Engineer: The target is lysozyme from Aliarcobacter, possibly a single domain of it: MSAIEIVLPFTAQSEGFSKTVYKCPAGFDTIGYGRNIQANPLNQDELKSIGATTSTSKTSYQVSEEIAKTWLKKELERVKNALSKELSFFDKLDDVRQAILIDMAYNMGIKGLLSFKNTLKLISDGKYVEASINMEQSNWYKQVKTRAKKLCEAMKTGILK

The starting minibinder is: MSSDHAFSLPRIAEALLDRGHPEEARRAAEAFKEIMAELGGDGRSEFDEFLDELAAEIDEALA

The two are predicted to dock like this:
Amino acid sequence: MSAIEIVLPFTAQSEGFSKTVYKCPAGFDTIGYGRNIQANPLNQDELKSIGATTSTSKTSYQVSEEIAKTWLKKELERVKNALSKELSFFDKLDDVRQAILIDMAYNMGIKGLLSFKNTLKLISDGKYVEASINMEQSNWYKQVKTRAKKLCEAMKTGILK
Amino acid sequence: MSSDHAFSLPRIAEALLDRGHPEEARRAAEAFKEIMAELGGDGRSEFDEFLDELAAEIDEALA
């Protein structure tokens, strides 16, 4: 399976789905699979896909799970392409290790992931057990709990469940 | 409340800043700092250096 085929169901499950707009804990409008619509507003094609226009109130948006997964897949592809450009070793990684980095960057942002320089160096050297241990020492691991535990296990084993 | 969403706040802050919404960016960045303070983190990391740079960019946009 490709990295996108591996990561899409994992990120979707980790984010959870909402058909309607809700407030995230920090008070931002969120819909679908964790899409913050202030930070990542819908473009015209996306508005059309949910039967909305630029005059439609953001709080009244509704999205099907099928369409929300389409949005998520495109964003994960964008993240993958950015990581390929930013990390010289990225394209040489197996699909599972690519998927791990894609999910982390979707969660914390590309620049946020790039700040994990020690972990990324270990990954580039093929030291996946050491990389997993390094990831477990981060505040990200403590904060993100179950999602981070699964990613750290997959870093060691090469299998993302 | 899941704590998974907290680590998205610096990403959200950066995106809001890039779109010209520095007040909202500040709110997201400050919310993250409050959550991390409650975790009782010890010492600075490379991620903290990234956060400092982001905060400086937000402050400049608000000046």
């Amino acid at each position: 399976m490709s990295a996108i085929e591996i990561v899409l169901p994992f990120t979707a499950q980790s984010e959870g789905f909402s058909k309607t707009v809700y407030k995230c804990p920090a008070g931002f409008d969120t819909i679908g699979y964790g899409r913050n619509i202030q930070a990542n507003p819908l473009n015209q094609d996306e508005l059309k896909s949910i039967g909305a226009t630029t005059s439609t109130s953001k709080t009244s948006y509704q999205v099907s799970e099928e369409i929300a997964k389409t949005w998520l897949k495109k964003e994960l592809e964008r993240v993958k392409n950015a990581l390929s450009k930013e990390l010289s070793f990225f394209d040489k990684l197996d699909d599972v290790r690519q998927a791990i980095l894609i999910d982390m960057a979707y969660n914390m942002g590309i620049k946020g992931l790039l700040s994990f320089k020690n972990t990324l160096k270990l990954i580039s050297d093929g030291k996946y057990v050491e990389a997993s241990i390094n990831m477990e020492q981060s505040n990200w691991y403590k904060q993100v709990k179950t999602r981070a535990k699964k990613l750290c296990e997959a870093m060691k084993t090469g299998i993302l469940k | 409340m899941s704590s998974d969403h907290a680590f998205s706040l610096p990403r959200i802050a950066e995106a809001l800043l890039d779109r010209g919404h520095p007040e909202e960016a500040r709110r997201a960045a400050e919310a993250f700092k409050e959550i991390m303070a409650e975790l009782g983190g010890d010492g600075r990391s490379e991620f903290d250096e990234f956060l400092d740079e982001l905060a400086a960019e937000i402050d400049e946009a608000l000046a």

Analyst: Every structure and binding outcome here is a computed prediction, not a measurement.

Engineer: What happens when binder glutamate 46 goes to tyrosine?

Analyst: Predicted affinity decreases, so the start remains the baseline. Glu46 rests against target Lys117 and hydrogen-bonds to its backbone. Tyrosine moves to target Ser115, Phe116, Asn134 and Ser138, while binder Arg11 loses a hydrogen bond to target Asn107. The new contacts apparently fail to repay those losses.

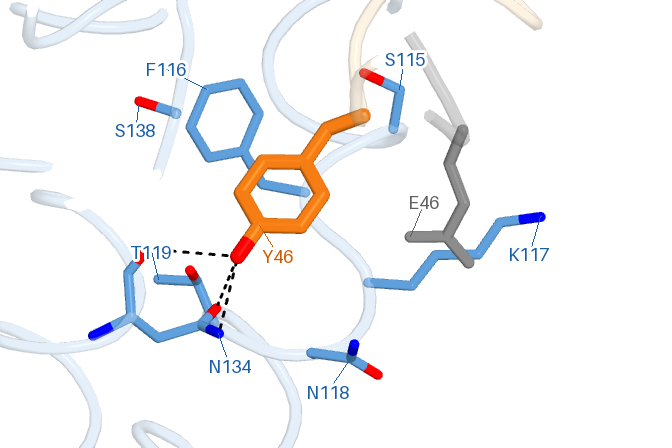
Glutamate 46 to tyrosine near target Ser115, Phe116 and Lys117, with the old side chain gray, the new one orange and target residues blue. Throughout, dashed lines are the polar contacts of just the one model drawn; the text goes by what most predictions agree on, which may be fewer bonds.

Engineer: And alanine 28 to isoleucine, in the second helix?

Analyst: That is a poorer predicted binder, and it is dropped. Ala28 sits against target Phe28, possibly leaving no room for a branched side chain. The mutant's placement is too uncertain to confirm that.

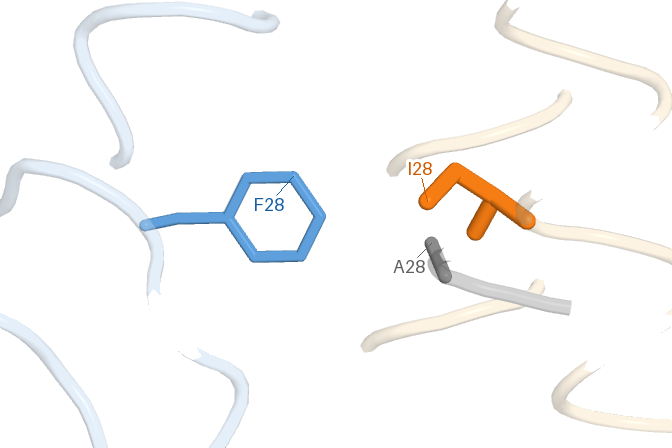
Alanine 28 to isoleucine beside target Phe28.

Engineer: What about aspartate 4 to methionine, in the opening loop?

Analyst: Predicted binding is about level, and the baseline stays. The residue exchanges target Val144 for Ser14, suggesting that neither contact is decisive.

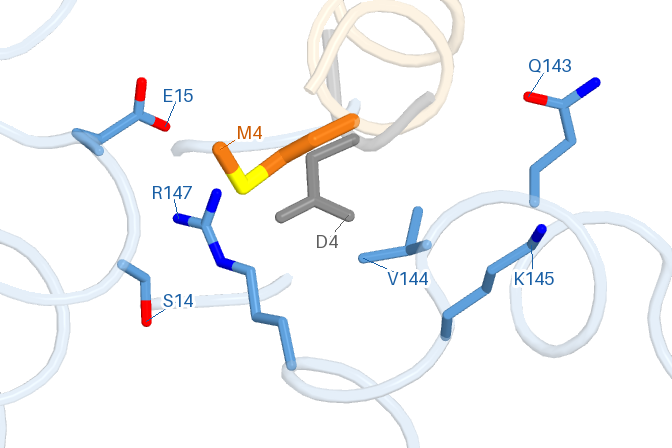
Aspartate 4 to methionine with target Ser14 and Val144.

Engineer: How does phenylalanine 50 to tryptophan fare, in the third helix?

Analyst: The modelled interface is no better or worse, so it isn't kept. Both rings lie against target Lys111 and Gly112, and the extra bulk brings no new partner there.

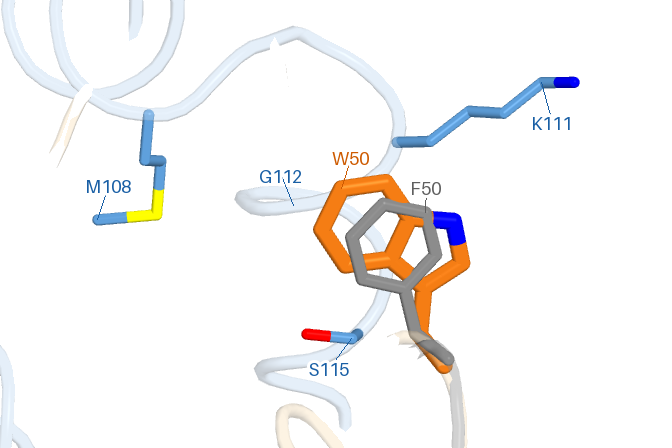
Phenylalanine 50 to tryptophan beside target Lys111 and Gly112.

Engineer: And leucine 9 to asparagine, in the first helix?

Analyst: It is predicted to bind worse and is discarded. Leu9 covers target Ala26, which the shorter, polar asparagine hardly reaches. Binder Arg11 also loses its bond to target Asn107. This spot probably prefers a nonpolar side chain.

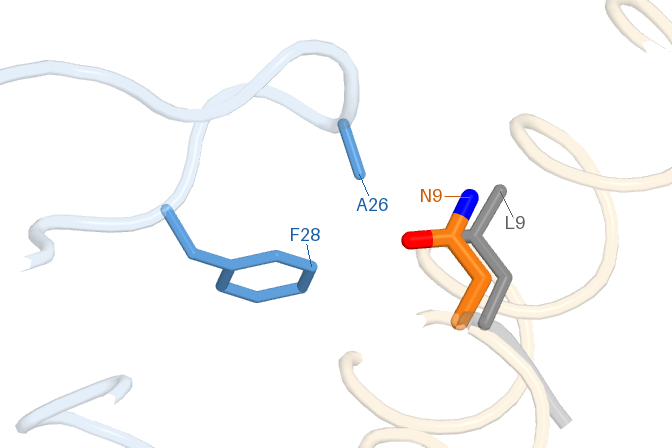
Leucine 9 to asparagine near target Ala26 and Phe28.

Engineer: What does alanine 6 to proline do?

Analyst: Predicted affinity is essentially unchanged, as is the baseline. At the start of the first helix, proline only grazes target Gln143, where alanine sits snugly. Binder Met36 gains contact with target Asn139, perhaps compensating.

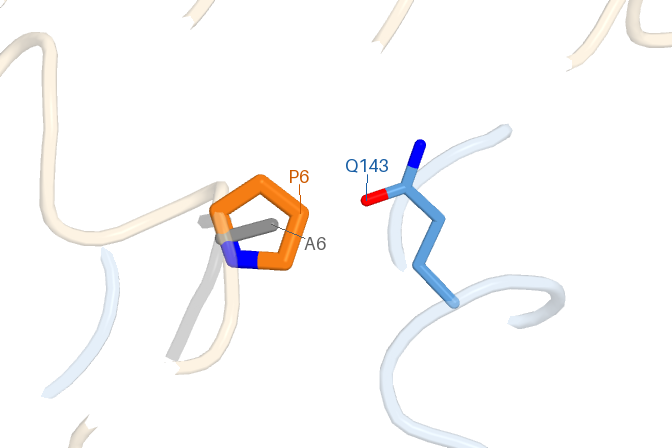
Alanine 6 to proline beside target Gln143.

Engineer: How about phenylalanine 50 to tyrosine?

Analyst: The modelled interface improves, giving a new baseline. The ring still meets target Lys111 and Gly112, and binder Glu14 actually loses its salt bridge to that lysine. The added hydroxyl may suit these polar surroundings, but the contacts don't explain the gain.

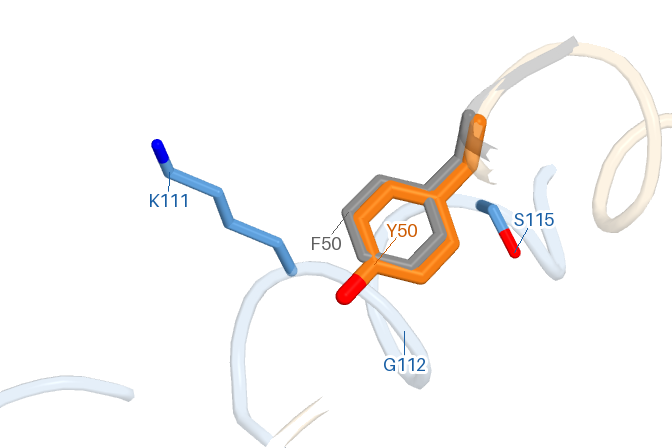
Phenylalanine 50 to tyrosine with target Lys111, Gly112 and Ser115.

Engineer: And histidine 5 to asparagine, in the opening loop?

Analyst: This is expected to be a stronger binder, and it joins Tyr50 in the baseline. Histidine brushes target Glu15, while asparagine also lightly touches Asn107, Gln143 and Arg147. Binder Ala6 gains a backbone hydrogen bond to target Gln143, and Glu14's salt bridge returns. The smaller residue may let the loop settle better.

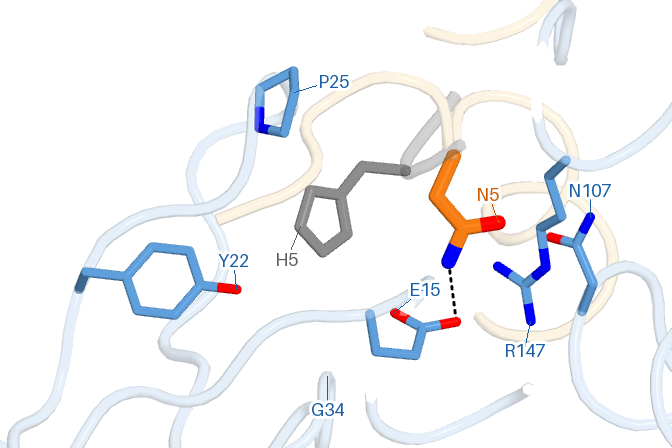
Histidine 5 to asparagine near target Glu15, Asn107 and Arg147.

Engineer: What comes of serine 2 to glutamate?

Analyst: Predicted binding hardly moves, so serine stays. It contacts target Glu15, whereas glutamate only skims Pro25. The binder's tip seems to contribute little.

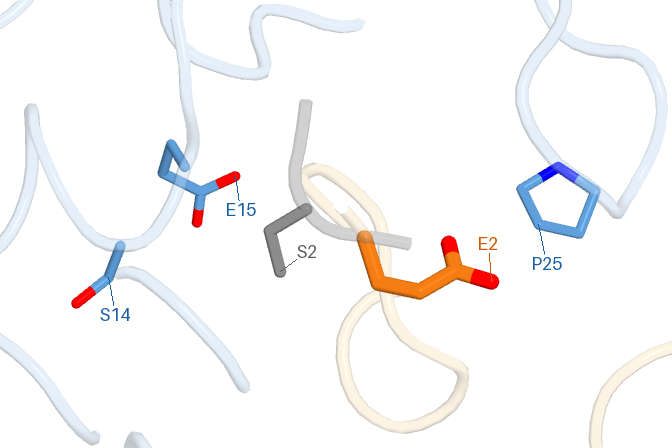
Serine 2 to glutamate near target Glu15 and Pro25.

Engineer: And glycine 41 to isoleucine, in the loop after the second helix?

Analyst: Predicted affinity increases, and the baseline takes the mutation. Glycine has no lasting target contact, but isoleucine nestles against target Asn139, Lys142 and Gln143. Binder Gly43 also gains a backbone hydrogen bond to Asn139. These polar target residues have carbon-rich stretches that a nonpolar side chain can cover, which probably helps.

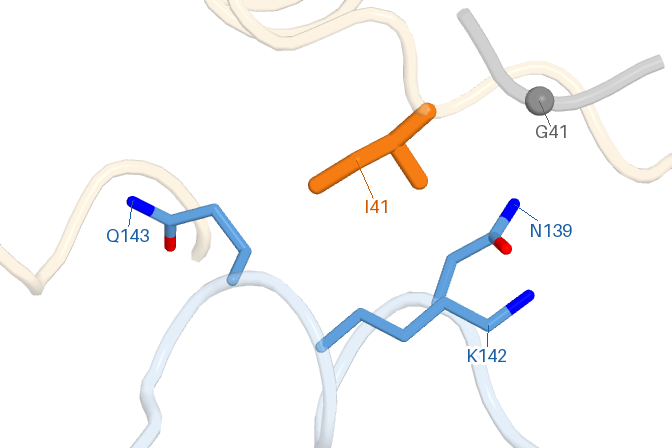
Glycine 41 to isoleucine with target Asn139, Lys142 and Gln143.

Engineer: What about leucine 39 to aspartate, in the second helix?

Analyst: It is predicted to bind about equally well and isn't adopted. Aspartate hydrogen-bonds to target Gln143, which leucine now scarcely touches. However, binder Arg27 loses a bond to target Ala26, and binder Glu24 leaves target Phe28, possibly cancelling the benefit.

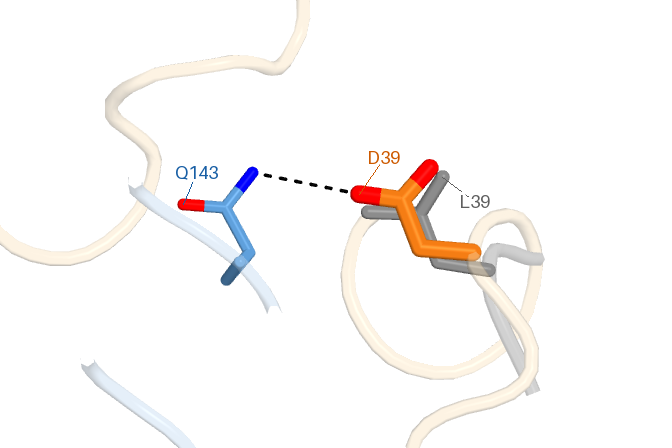
Leucine 39 to aspartate beside target Gln143.

Engineer: And aspartate 4 to leucine?

Analyst: Predicted affinity holds steady, and aspartate remains. Leucine adds contact with target Pro25 and keeps the backbone hydrogen bond to Gln143. As with methionine, a greasier side chain brings no evident advantage.

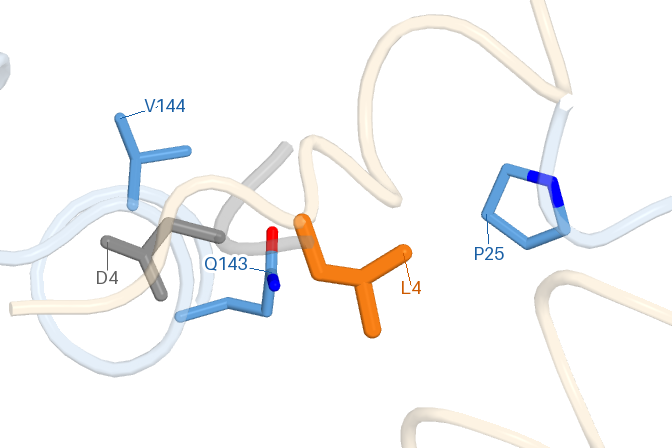
Aspartate 4 to leucine near target Pro25 and Gln143.

Engineer: What does alanine 6 to proline do on the current baseline?

Analyst: The modelled interface deteriorates sharply, so alanine stays. The backbone hydrogen bond to target Gln143 disappears, and binder Phe7 loses target Met108 and Val144. Proline restricts the backbone and has no amide hydrogen to donate. In the earlier round that bond was absent, which may explain why proline was tolerated then.

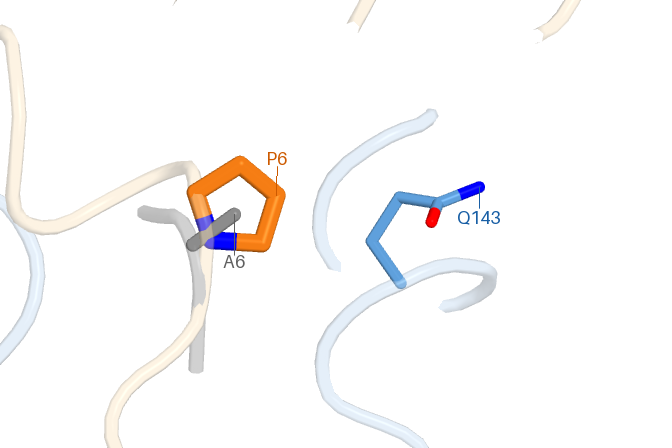
Alanine 6 to proline next to target Gln143.

Engineer: What if serine 3 to asparagine, glutamate 14 to glutamine, leucine 39 to aspartate and serine 45 to aspartate come together?

Analyst: The result is a better predicted binder, and all four enter the baseline. Binder Asn3 hydrogen-bonds to the backbone of target Glu15, Asp39 to Gln143, and Asp45 to the backbone of Asn139. Their predecessors make little or no contact. Binder Gln14 stays against target Lys111 without the salt bridge. The added bonds plausibly help, but no single mutation can be credited, and Asp39 alone made no difference.

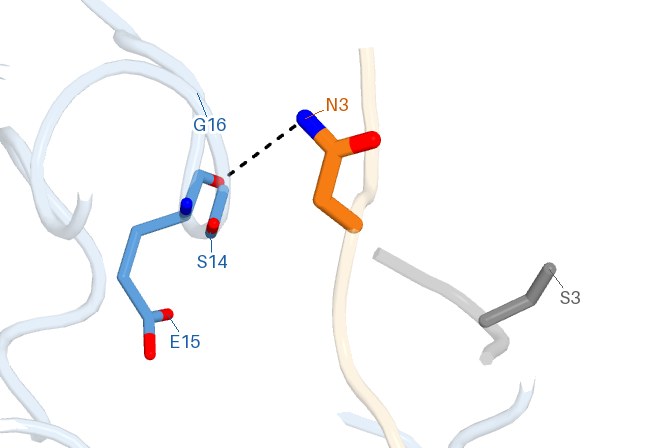
Serine 3 to asparagine near target Ser14, Glu15 and Gly16, with the old binder laid onto the new pose.

Engineer: And alanine 6 to glycine, phenylalanine 7 to leucine, isoleucine 12 to valine and alanine 31 to aspartate together?

Analyst: That is expected to be a much weaker binder, and none is kept. Binder Phe7 touches target Met108, Asn139, Trp140, Gln143 and Val144, while leucine retains only Gln143. Binder Gly6 lets go of that glutamine, and Asp31 nearly loses target Ala26. Binder Val12 keeps target Phe28 and Asn36 and adds Ala39. Losing the ring is a likely cause, though this round doesn't isolate it.

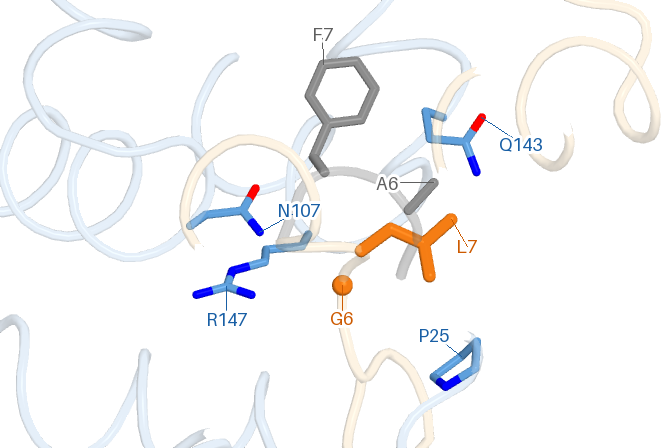
Phenylalanine 7 to leucine and alanine 6 to glycine near target Asn107 and Gln143, with the old binder laid onto the new pose.

Engineer: How about leucine 16 to arginine, glutamate 24 to lysine, aspartate 45 to serine and glutamate 46 to aspartate together?

Analyst: Predicted affinity decreases greatly, leaving the baseline in place. Binder Arg16 keeps target Phe28 but loses Gln38 and Ala39, and Lys24 no longer holds that phenylalanine. The shorter binder Ser45 and Asp46 give up backbone hydrogen bonds to target Asn139, Lys117 and Asn118. Both regions loosen, so the blame can't be assigned.

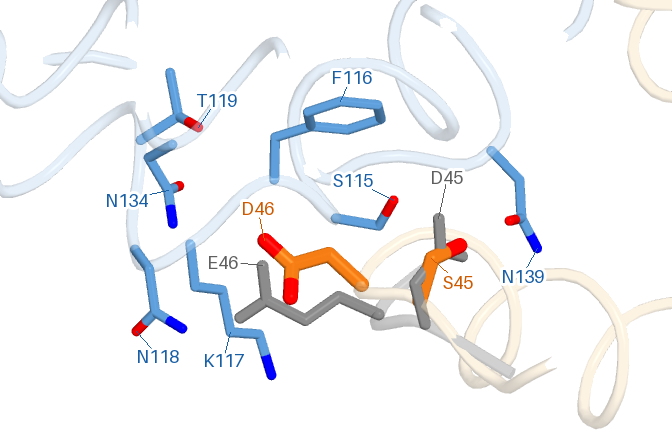
Glutamate 46 to aspartate and aspartate 45 to serine near target Lys117, Asn118 and Asn139.

Engineer: Which design is best overall?

Analyst: The one carrying Asn3, Asn5, Gln14, Asp39, Ile41, Asp45 and Tyr50. It has a confidently modelled interface and is predicted to bind far better than the start: MSNDNAFSLPRIAQALLDRGHPEEARRAAEAFKEIMAEDGIDGRDEFDEYLDELAAEIDEALA

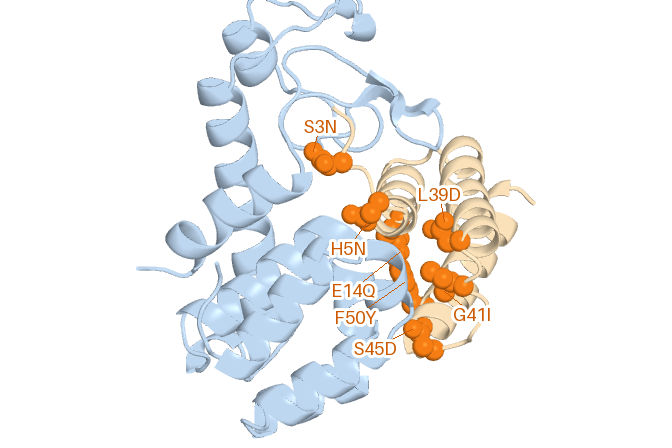
The final complex, with the target pale blue, the binder pale orange and side chains that differ from the start as orange spheres.

Engineer: So what does this target want from a binder?

Analyst: The predictions favor covering the target's Asn139 to Val144 stretch with an aromatic ring at binder position 7 and isoleucine at 41, supported by alanine at 6 and asparagine at 5. Around target Ala26 and Phe28, they favor nonpolar binder residues at 9, 12 and 16, with small alanines at 28 and 31, though only 9 and 28 were varied alone.

On the polar side, binder Arg11, never varied, bonds to the backbone of target Tyr106 and Asn107. Binder Glu46 reaches target Lys117, and tyrosine is preferred at 50, beside target Lys111. Hydrogen-bonding residues at binder positions 3, 39 and 45 are favored only as part of a group.

The predictions argue against bulk at binder position 28, asparagine at 9, tyrosine at 46, and proline at 6 once that backbone bonds to the target.